Engineer: The target is thiamine diphosphokinase from the Bacteroidota/Chlorobiota group: MRLSLQRNEIIFLALRQISDMKALIIANGKLPPQRIVRALVREADYIVCADGGANHARRLAITPDIIVGDFDSITTATKRFYKNVPHYPIADQNSTDLEKAIRFCIERKMGEANIIGAFGERLDHTTGSLGCFKKFRGEIVLRFIDKEAVVSLIVKKITMQTTIGEKISLIPLDRCEGVTTKHLKYAVRNGVLELGVQEGTSNVALANSVTVSVKKGTLLLYRFHGLGGRWQV

The starting design is an 87-residue minibinder: MDEKQIMMRLVLGFNRHKLPERVRDRAEELLREGDAERAYALMYMHGITPEDLESPEFQDAVREVNGLLDRGDIEAVRRVLEAALRR

Folding the sequences together gives this model.
Amino acid sequence: MRLSLQRNEIIFLALRQISDMKALIIANGKLPPQRIVRALVREADYIVCADGGANHARRLAITPDIIVGDFDSITTATKRFYKNVPHYPIADQNSTDLEKAIRFCIERKMGEANIIGAFGERLDHTTGSLGCFKKFRGEIVLRFIDKEAVVSLIVKKITMQTTIGEKISLIPLDRCEGVTTKHLKYAVRNGVLELGVQEGTSNVALANSVTVSVKKGTLLLYRFHGLGGRWQV
Amino acid sequence: MDEKQIMMRLVLGFNRHKLPERVRDRAEELLREGDAERAYALMYMHGITPEDLESPEFQDAVREVNGLLDRGDIEAVRRVLEAALRR
Repeated sequence: MRLSLQRNEIIFLALRQISDMKALIIANGKLPPQRIVRALVREADYIVCADGGANHARRLAITPDIIVGDFDSITTATKRFYKNVPHYPIADQNSTDLEKAIRFCIERKMGEANIIGAFGERLDHTTGSLGCFKKFRGEIVLRFIDKEAVVSLIVKKITMQTTIGEKISLIPLDRCEGVTTKHLKYAVRNGVLELGVQEGTSNVALANSVTVSVKKGTLLLYRFHGLGGRWQV
Repeated sequence: MDEKQIMMRLVLGFNRHKLPERVRDRAEELLREGDAERAYALMYMHGITPEDLESPEFQDAVREVNGLLDRGDIEAVRRVLEAALRR
């Protein structure tokens, strides 16, 4: 056994593993319970504040790795407190601070981002935030964690460990075809879910394992915290 | 403990001053779990570059550990790694 690590090996090791890195994005909206925030911070490989999300980080004694945005929502006290944290200005007025933070993570080749503070300030911003699942599909795995639920995108098929009685909603952002569920109370069998036609809200796990698959479309999975929702992995 | 884990424990120890406490704690956790490659990727994302691994002080430590490994002195290797992590 002999230690040897050349420059090329170092670069290859980093590049192979960056796609497994988890970002935490802290935006300016309402946060989940502090216990959940602390768990997300512990899991995070990189912490990004989207503009006014830095105010949340300061209040919670979380040191971000970078602050992204145009800096119009950050208080003077927070700017001063984080003067030594890198600031990445993005002046694009056609994108939200959340979108800028997600694009930053994509540019850095991160494979996953957990997002808190994306909801609860304005309904139009909440709707735009959910659109990020469609906008960034295939580029990064997103999970939005708010006070009630973890929201994620179903890519073809998911098998999840559940608690019997756990509440689960399936929310189509467009026409979702070939939807098949196993061990949900309100089963779907190669069916269609479509916003405004038939949604999959307020479903219930009947077993400790639930499977959902979809052939086409943007199908969101909501797992509610009340029975220990699955916001990590 | 394999060569990657030994090397990455040295990297963490010699560069811990450049890393926030949260990142140091996370890297140590990953190393305890045997995930040396993820621990390095984490440090790389936080600014530890190949140049940092070329310093004379770090290279001297690598040579010292290789000498101990050649003699089969695994306990001395462990002590060097522990001292590096307390730097």

How does it sit on the target?

Analyst: It has no reliably predicted placement. Every structure and outcome here is computed by a model, and none is measured in a laboratory.

Engineer: What does changing binder Met45 to Leu, in helix 3, do?

Analyst: Predicted affinity rises sharply, and this candidate becomes the incumbent. The binder now has a defined placement, with Leu45 against target Ile18, Asp45, Tyr46 and Met110, and its backbone hydrogen bonded to target Arg108. A branched, less flexible side chain probably suits this largely hydrophobic patch better than methionine.

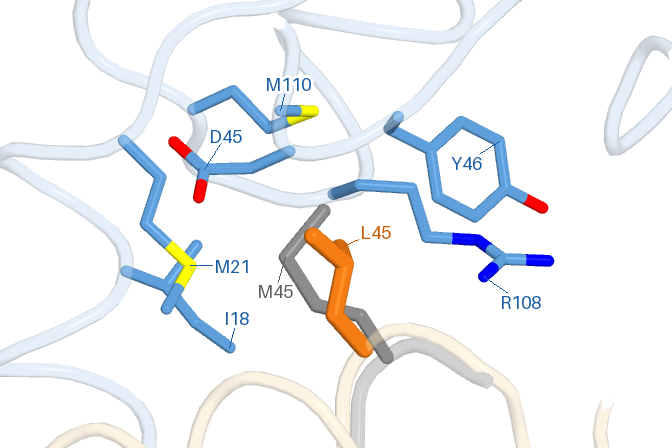
Binder Met45 (gray) to Leu (orange), with target Ile18, Met21, Asp45, Tyr46, Arg108 and Met110 in blue. In every panel, a dashed line is a polar contact in that particular model; the text follows the consensus of the predictions, so the two can differ.

Engineer: What about binder Ala41 to Met, Glu51 to Asp and Asp70 to Glu?

Analyst: The candidate ranks far worse and is dropped. It has no dependable placement. In the incumbent, Ala41 lies against target Ala14 and Gln17, Glu51 grazes target Arg7, and Asp70 forms a salt bridge with target Arg2. Methionine may be too bulky where the helices approach closely, though the changes are not separated.

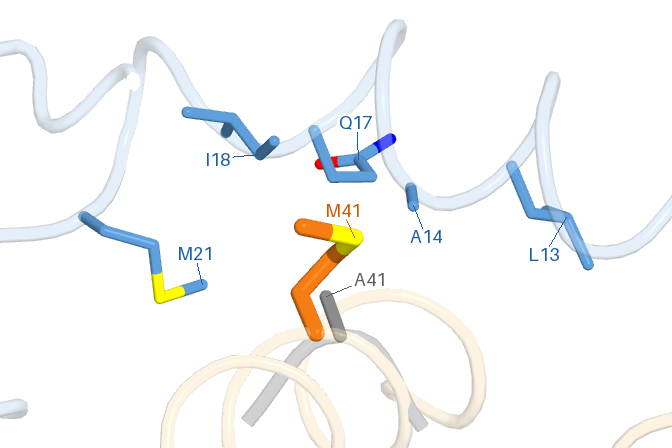
Binder Ala41 to Met, with target Ala14, Gln17, Ile18 and Met21.

Engineer: And binder Met1 to Phe with Leu42 to Met?

Analyst: Predicted affinity falls, so the incumbent stays. At the binder's N-terminus, Phe1 loses a faint contact with target Met1. Position 42 in helix 3 touches target Asp45 either way, and binder Glu37 gains a hydrogen bond to target Gln17. These contacts do not readily explain the decline.

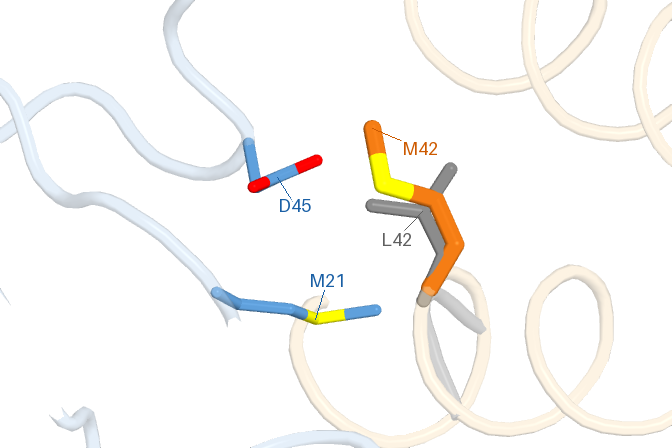
Binder Leu42 to Met, beside target Met21 and Asp45.

Engineer: How do binder Tyr40 to Leu and Leu69 to Phe fare?

Analyst: Predicted affinity is about level, and neither is kept. Position 40 still meets target Ile10 but trades Ala14 for Leu13, while position 69 in helix 5 stays against target Met1 and Leu3. Elsewhere, gains and losses in packing may offset each other.

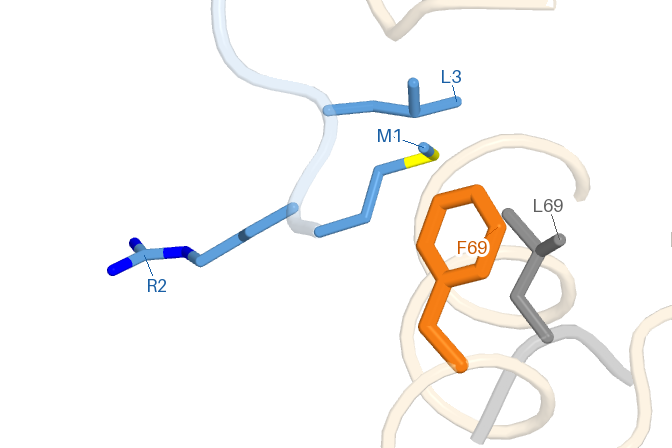
Binder Leu69 to Phe, near target Met1, Arg2 and Leu3.

Engineer: Suppose the binder takes Arg22 to Gln, His46 to Tyr and Asp70 to Glu.

Analyst: Predicted affinity is far lower, and the incumbent stands. The model can no longer place the binder with confidence. Arg22 in helix 2 normally pairs with target Asp65 and bonds to the backbone of target Ala44. His46 bonds to the backbone of target Asp45 and rests against target Tyr46 and Asp65. Lost charge, added bulk or disruption of Asp70's bridge to target Arg2 could each be responsible.

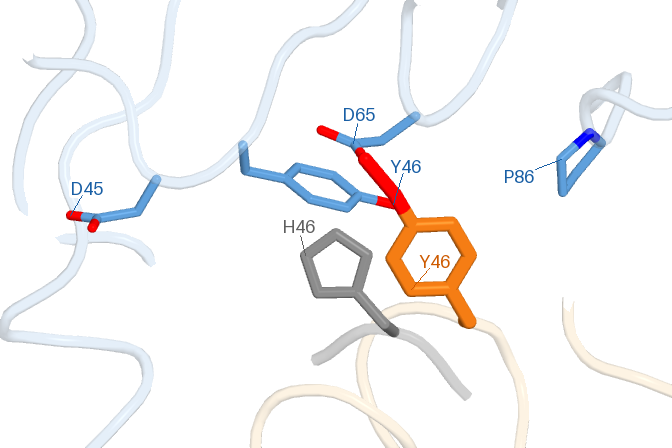
Binder His46 to Tyr, with target Asp45, Tyr46, Asp65 and Pro86.

Engineer: What happens with binder Arg22 to Tyr and Leu45 to Glu?

Analyst: This ranks far worse and is discarded, again without a reliable placement. Tyrosine cannot reproduce the salt bridge to target Asp65, and glutamate would bring a charge among target Ile18, Tyr46 and Met110, next to the target's acidic Asp45. Either could be costly.

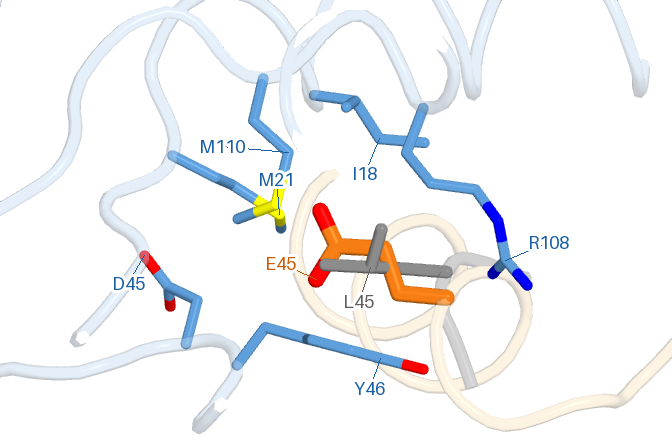
Binder Leu45 to Glu, overlaid on the earlier design's pose, with target Ile18, Asp45, Tyr46 and Met110.

Engineer: What about binder Lys4 to Arg, Leu30 to Tyr and Glu37 to Ile?

Analyst: Predicted affinity rises, and all three carry forward. Two previously unengaged positions find partners: Arg4 in helix 1 forms a salt bridge with target Glu9, and Tyr30 in helix 2 hydrogen bonds to target Asp45. Position 37 gives up a salt bridge with target Arg16 and contact with Gln17 to lie against Leu13. Binder Arg26 also gains bonds to the target backbone at Arg42 and Glu43, although binder Arg38 loses its bridge to target Asp45 and Leu45 loses some packing. No single change can take the credit.

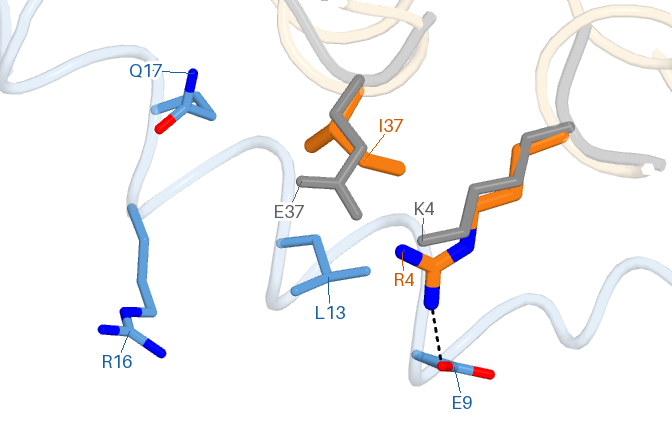
Binder Glu37 to Ile and Lys4 to Arg, with target Glu9, Leu13, Arg16 and Gln17.

Engineer: And binder Tyr44 to Phe alone?

Analyst: It ranks about the same, so tyrosine stays. This helix 3 ring keeps touching target Ile18 and exchanges Ala14 for Leu15. Among those nonpolar neighbours, the hydroxyl seems to matter little.

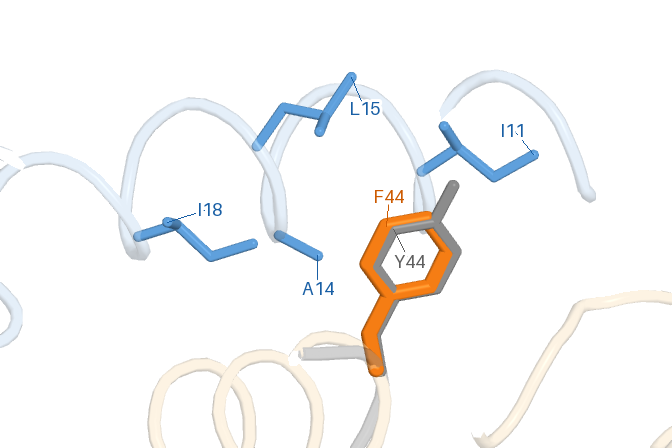
Binder Tyr44 to Phe, among target Ile11, Ala14, Leu15 and Ile18.

Engineer: What if binder Tyr44 to Phe comes with Met8 to Ala and Leu53 to Phe?

Analyst: That candidate ranks better and becomes the incumbent. The ring at 44 now meets target Ile11 and Ala14, Phe53 in helix 4 contacts target Arg7 instead of Leu5, and Ala8 gives up a marginal touch on target Leu5. Binder Leu45 regains target Asp45, while binder Pro50 and Leu69 lose contacts. Since Phe44 alone is neutral, the gain probably depends on the other changes or on the combination.

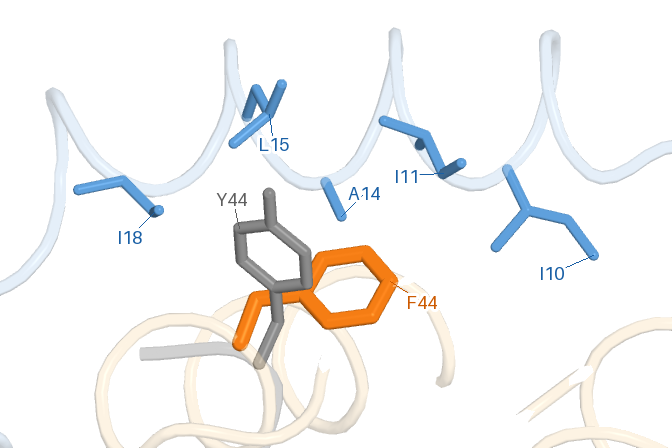
Binder Tyr44 to Phe, with target Ile10, Ile11, Ala14, Leu15 and Ile18.

Engineer: How does binder Glu28 to Leu do?

Analyst: Predicted affinity is essentially unchanged, and the change is not adopted. Neither side chain at this helix 2 position makes lasting contact with the target, which likely explains it.

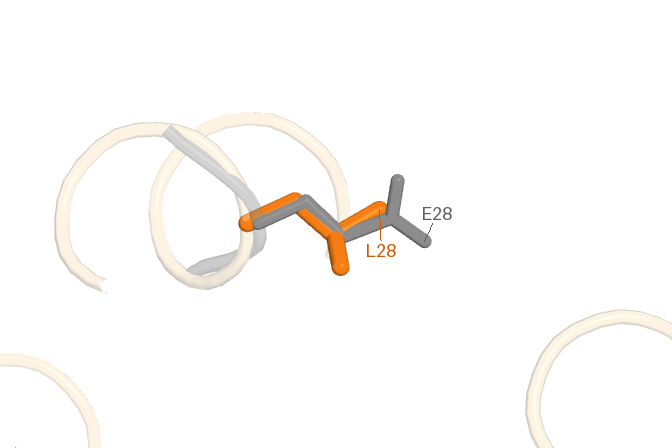
Binder Glu28 to Leu, with no target residue near enough to draw.

Engineer: And binder Phe44 to Tyr with Leu45 to Phe?

Analyst: Predicted affinity falls steeply, so the incumbent remains. Tyr44 shifts from target Ile11 and Ala14 to Leu15 and Ile18. Phe45 picks up target Ile18 but loses Met21, Asp45 and the hydrogen bond to Arg108. Binder Arg26 and Arg38 lose contacts too. Tyrosine and phenylalanine rank alike at 44 in an earlier background, so an oversized ring at 45 is the likelier cause, though it is not isolated.

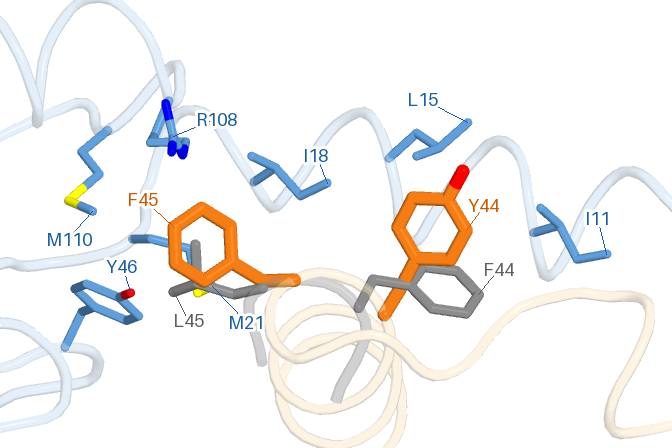
Binder Leu45 to Phe and Phe44 to Tyr, with target Ile11, Leu15, Ile18, Met21, Tyr46, Arg108 and Met110.

Engineer: What does binder Phe14 to Tyr do?

Analyst: The ranking holds about steady, and phenylalanine stays. Neither ring at this helix 1 position consistently reaches the target.

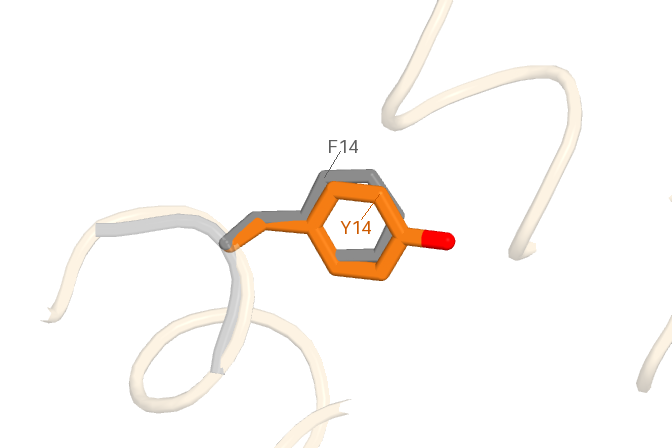
Binder Phe14 to Tyr, with no target residue within drawing range.

Engineer: What about binder Ile37 to Met and Tyr40 to Val?

Analyst: Predicted affinity is higher, and both enter the incumbent. Met37 keeps target Leu13 and trades Gln17 for Ile10, while Val40 retains only target Ala14. Binder Met7 now reaches target Arg7 and Ile10, and binder Arg38 bonds to the backbone of target Asp20. A smaller residue at 40 might let the helices settle together, but the earlier candidate with Leu40 is neutral, so size alone is an uncertain explanation.

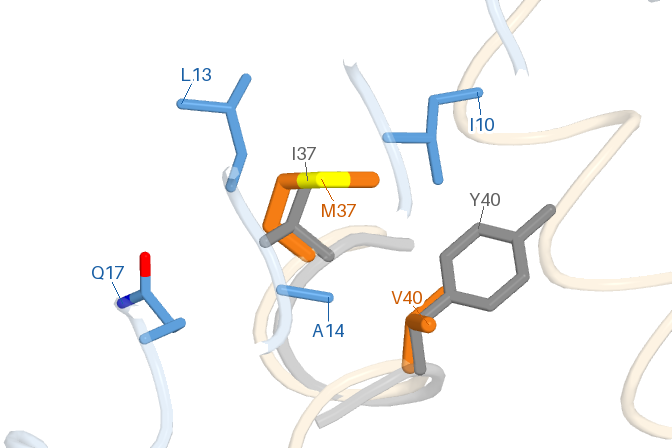
Binder Ile37 to Met and Tyr40 to Val, with target Ile10, Leu13, Ala14 and Gln17.

Engineer: And binder Met37 to Ile with Asn66 to Asp?

Analyst: Predicted affinity rises, and both are kept. In helix 5, Asn66 bonds only to the backbone of target Leu3, whereas Asp66 bonds to the target backbone from Met1 through Ser4, plus the Ser4 side chain. A carboxylate suits the exposed amide groups at the start of a helix, so this looks like helix capping. Ile37 also adds target Ala14 and Gln17 to its contacts and may contribute, while binder Arg38 loses its hold on target Asp20 and Met21.

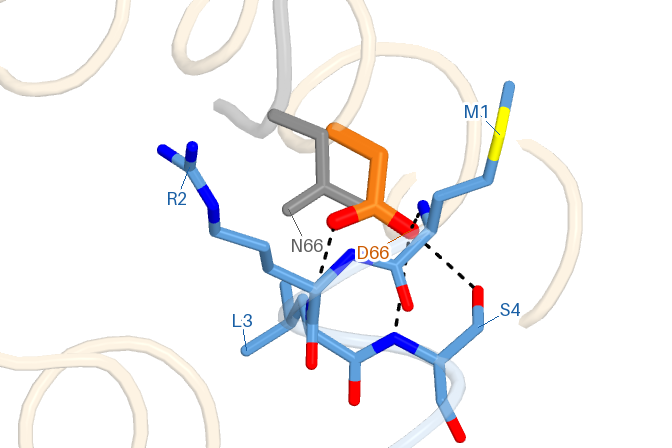
Binder Asn66 to Asp, with target Met1, Arg2, Leu3 and Ser4.

Engineer: How about binder Glu3 to Asp, Arg4 to Gln and Phe53 to His?

Analyst: The candidate ranks worse and is set aside. Asp3 gains a salt bridge with target Arg2, but Gln4 loses the one with target Glu9. His53 makes a backbone hydrogen bond to target Arg7 in place of phenylalanine's packing against target Arg7 and Ile11. The losses appear to outweigh the new polar contacts.

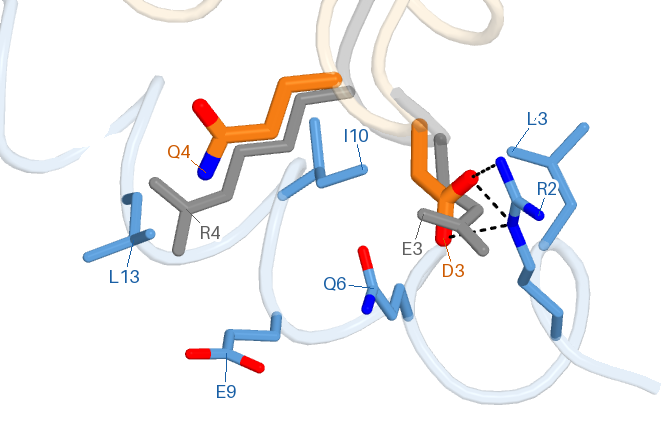
Binder Glu3 to Asp and Arg4 to Gln, with target Arg2, Leu3, Gln6, Glu9 and Ile10.

Engineer: What comes of binder Ile37 to Asn and Arg38 to Lys?

Analyst: Predicted affinity is lower, and neither is kept. Asn37 retains target Gln17 but loses Ile10, Leu13 and Ala14. Lys38 keeps target Gln17 and adds Met21, while binder Glu3 loses target Gln6. A polar amide facing that hydrophobic stretch is the plausible cost, though lysine is not tested separately.

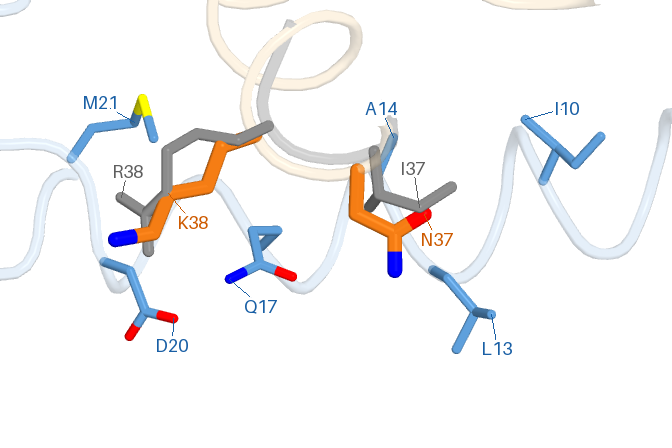
Binder Ile37 to Asn and Arg38 to Lys, with target Ile10, Leu13, Ala14, Gln17 and Met21.

Engineer: Which design is best overall?

Analyst: The incumbent that introduces Asp66. It ranks far better than the start and has a confidently predicted interface. It carries Lys4 to Arg, Met8 to Ala, Leu30 to Tyr, Glu37 to Ile, Tyr40 to Val, Tyr44 to Phe, Met45 to Leu, Leu53 to Phe and Asn66 to Asp.

Its sequence is: MDERQIMARLVLGFNRHKLPERVRDRAEEYLREGDAIRAVALMFLHGITPEDFESPEFQDAVREVDGLLDRGDIEAVRRVLEAALRR

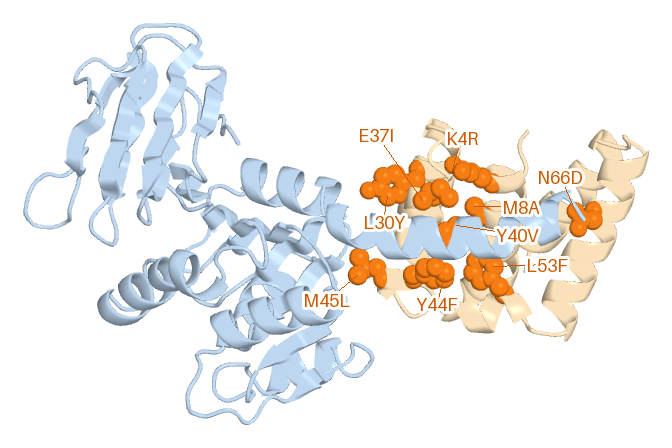
The final complex, with the target pale blue, the binder pale orange and side chains that differ from the start as orange spheres.

Engineer: What does this target want from a binder?

Analyst: The predictions favor a closely fitted hydrophobic face on binder helix 3. Leucine at 45, against target Met21, Tyr46 and Met110, has the clearest support. Binder Ile37, Val40, Ala41 and Phe44 cover the target helix around Ile10 to Gln17, and binder Phe53 extends that cover over target Arg7 and Ile11.

Around this core they favor complementary polar groups, though the evidence comes from combined changes: binder Arg4 for target Glu9, binder Arg22 for target Asp65, binder Arg26, Tyr30 and His46 around target Asp45, and binder Asp66 at the target's N-terminus.

They disfavor methionine at binder position 45, along with candidates that put charge or a ring there, enlarge 41, make 37 or 53 polar, or remove the arginine at 4 or 22. The changes away from the interface at binder positions 14 and 28 offer no predicted gain.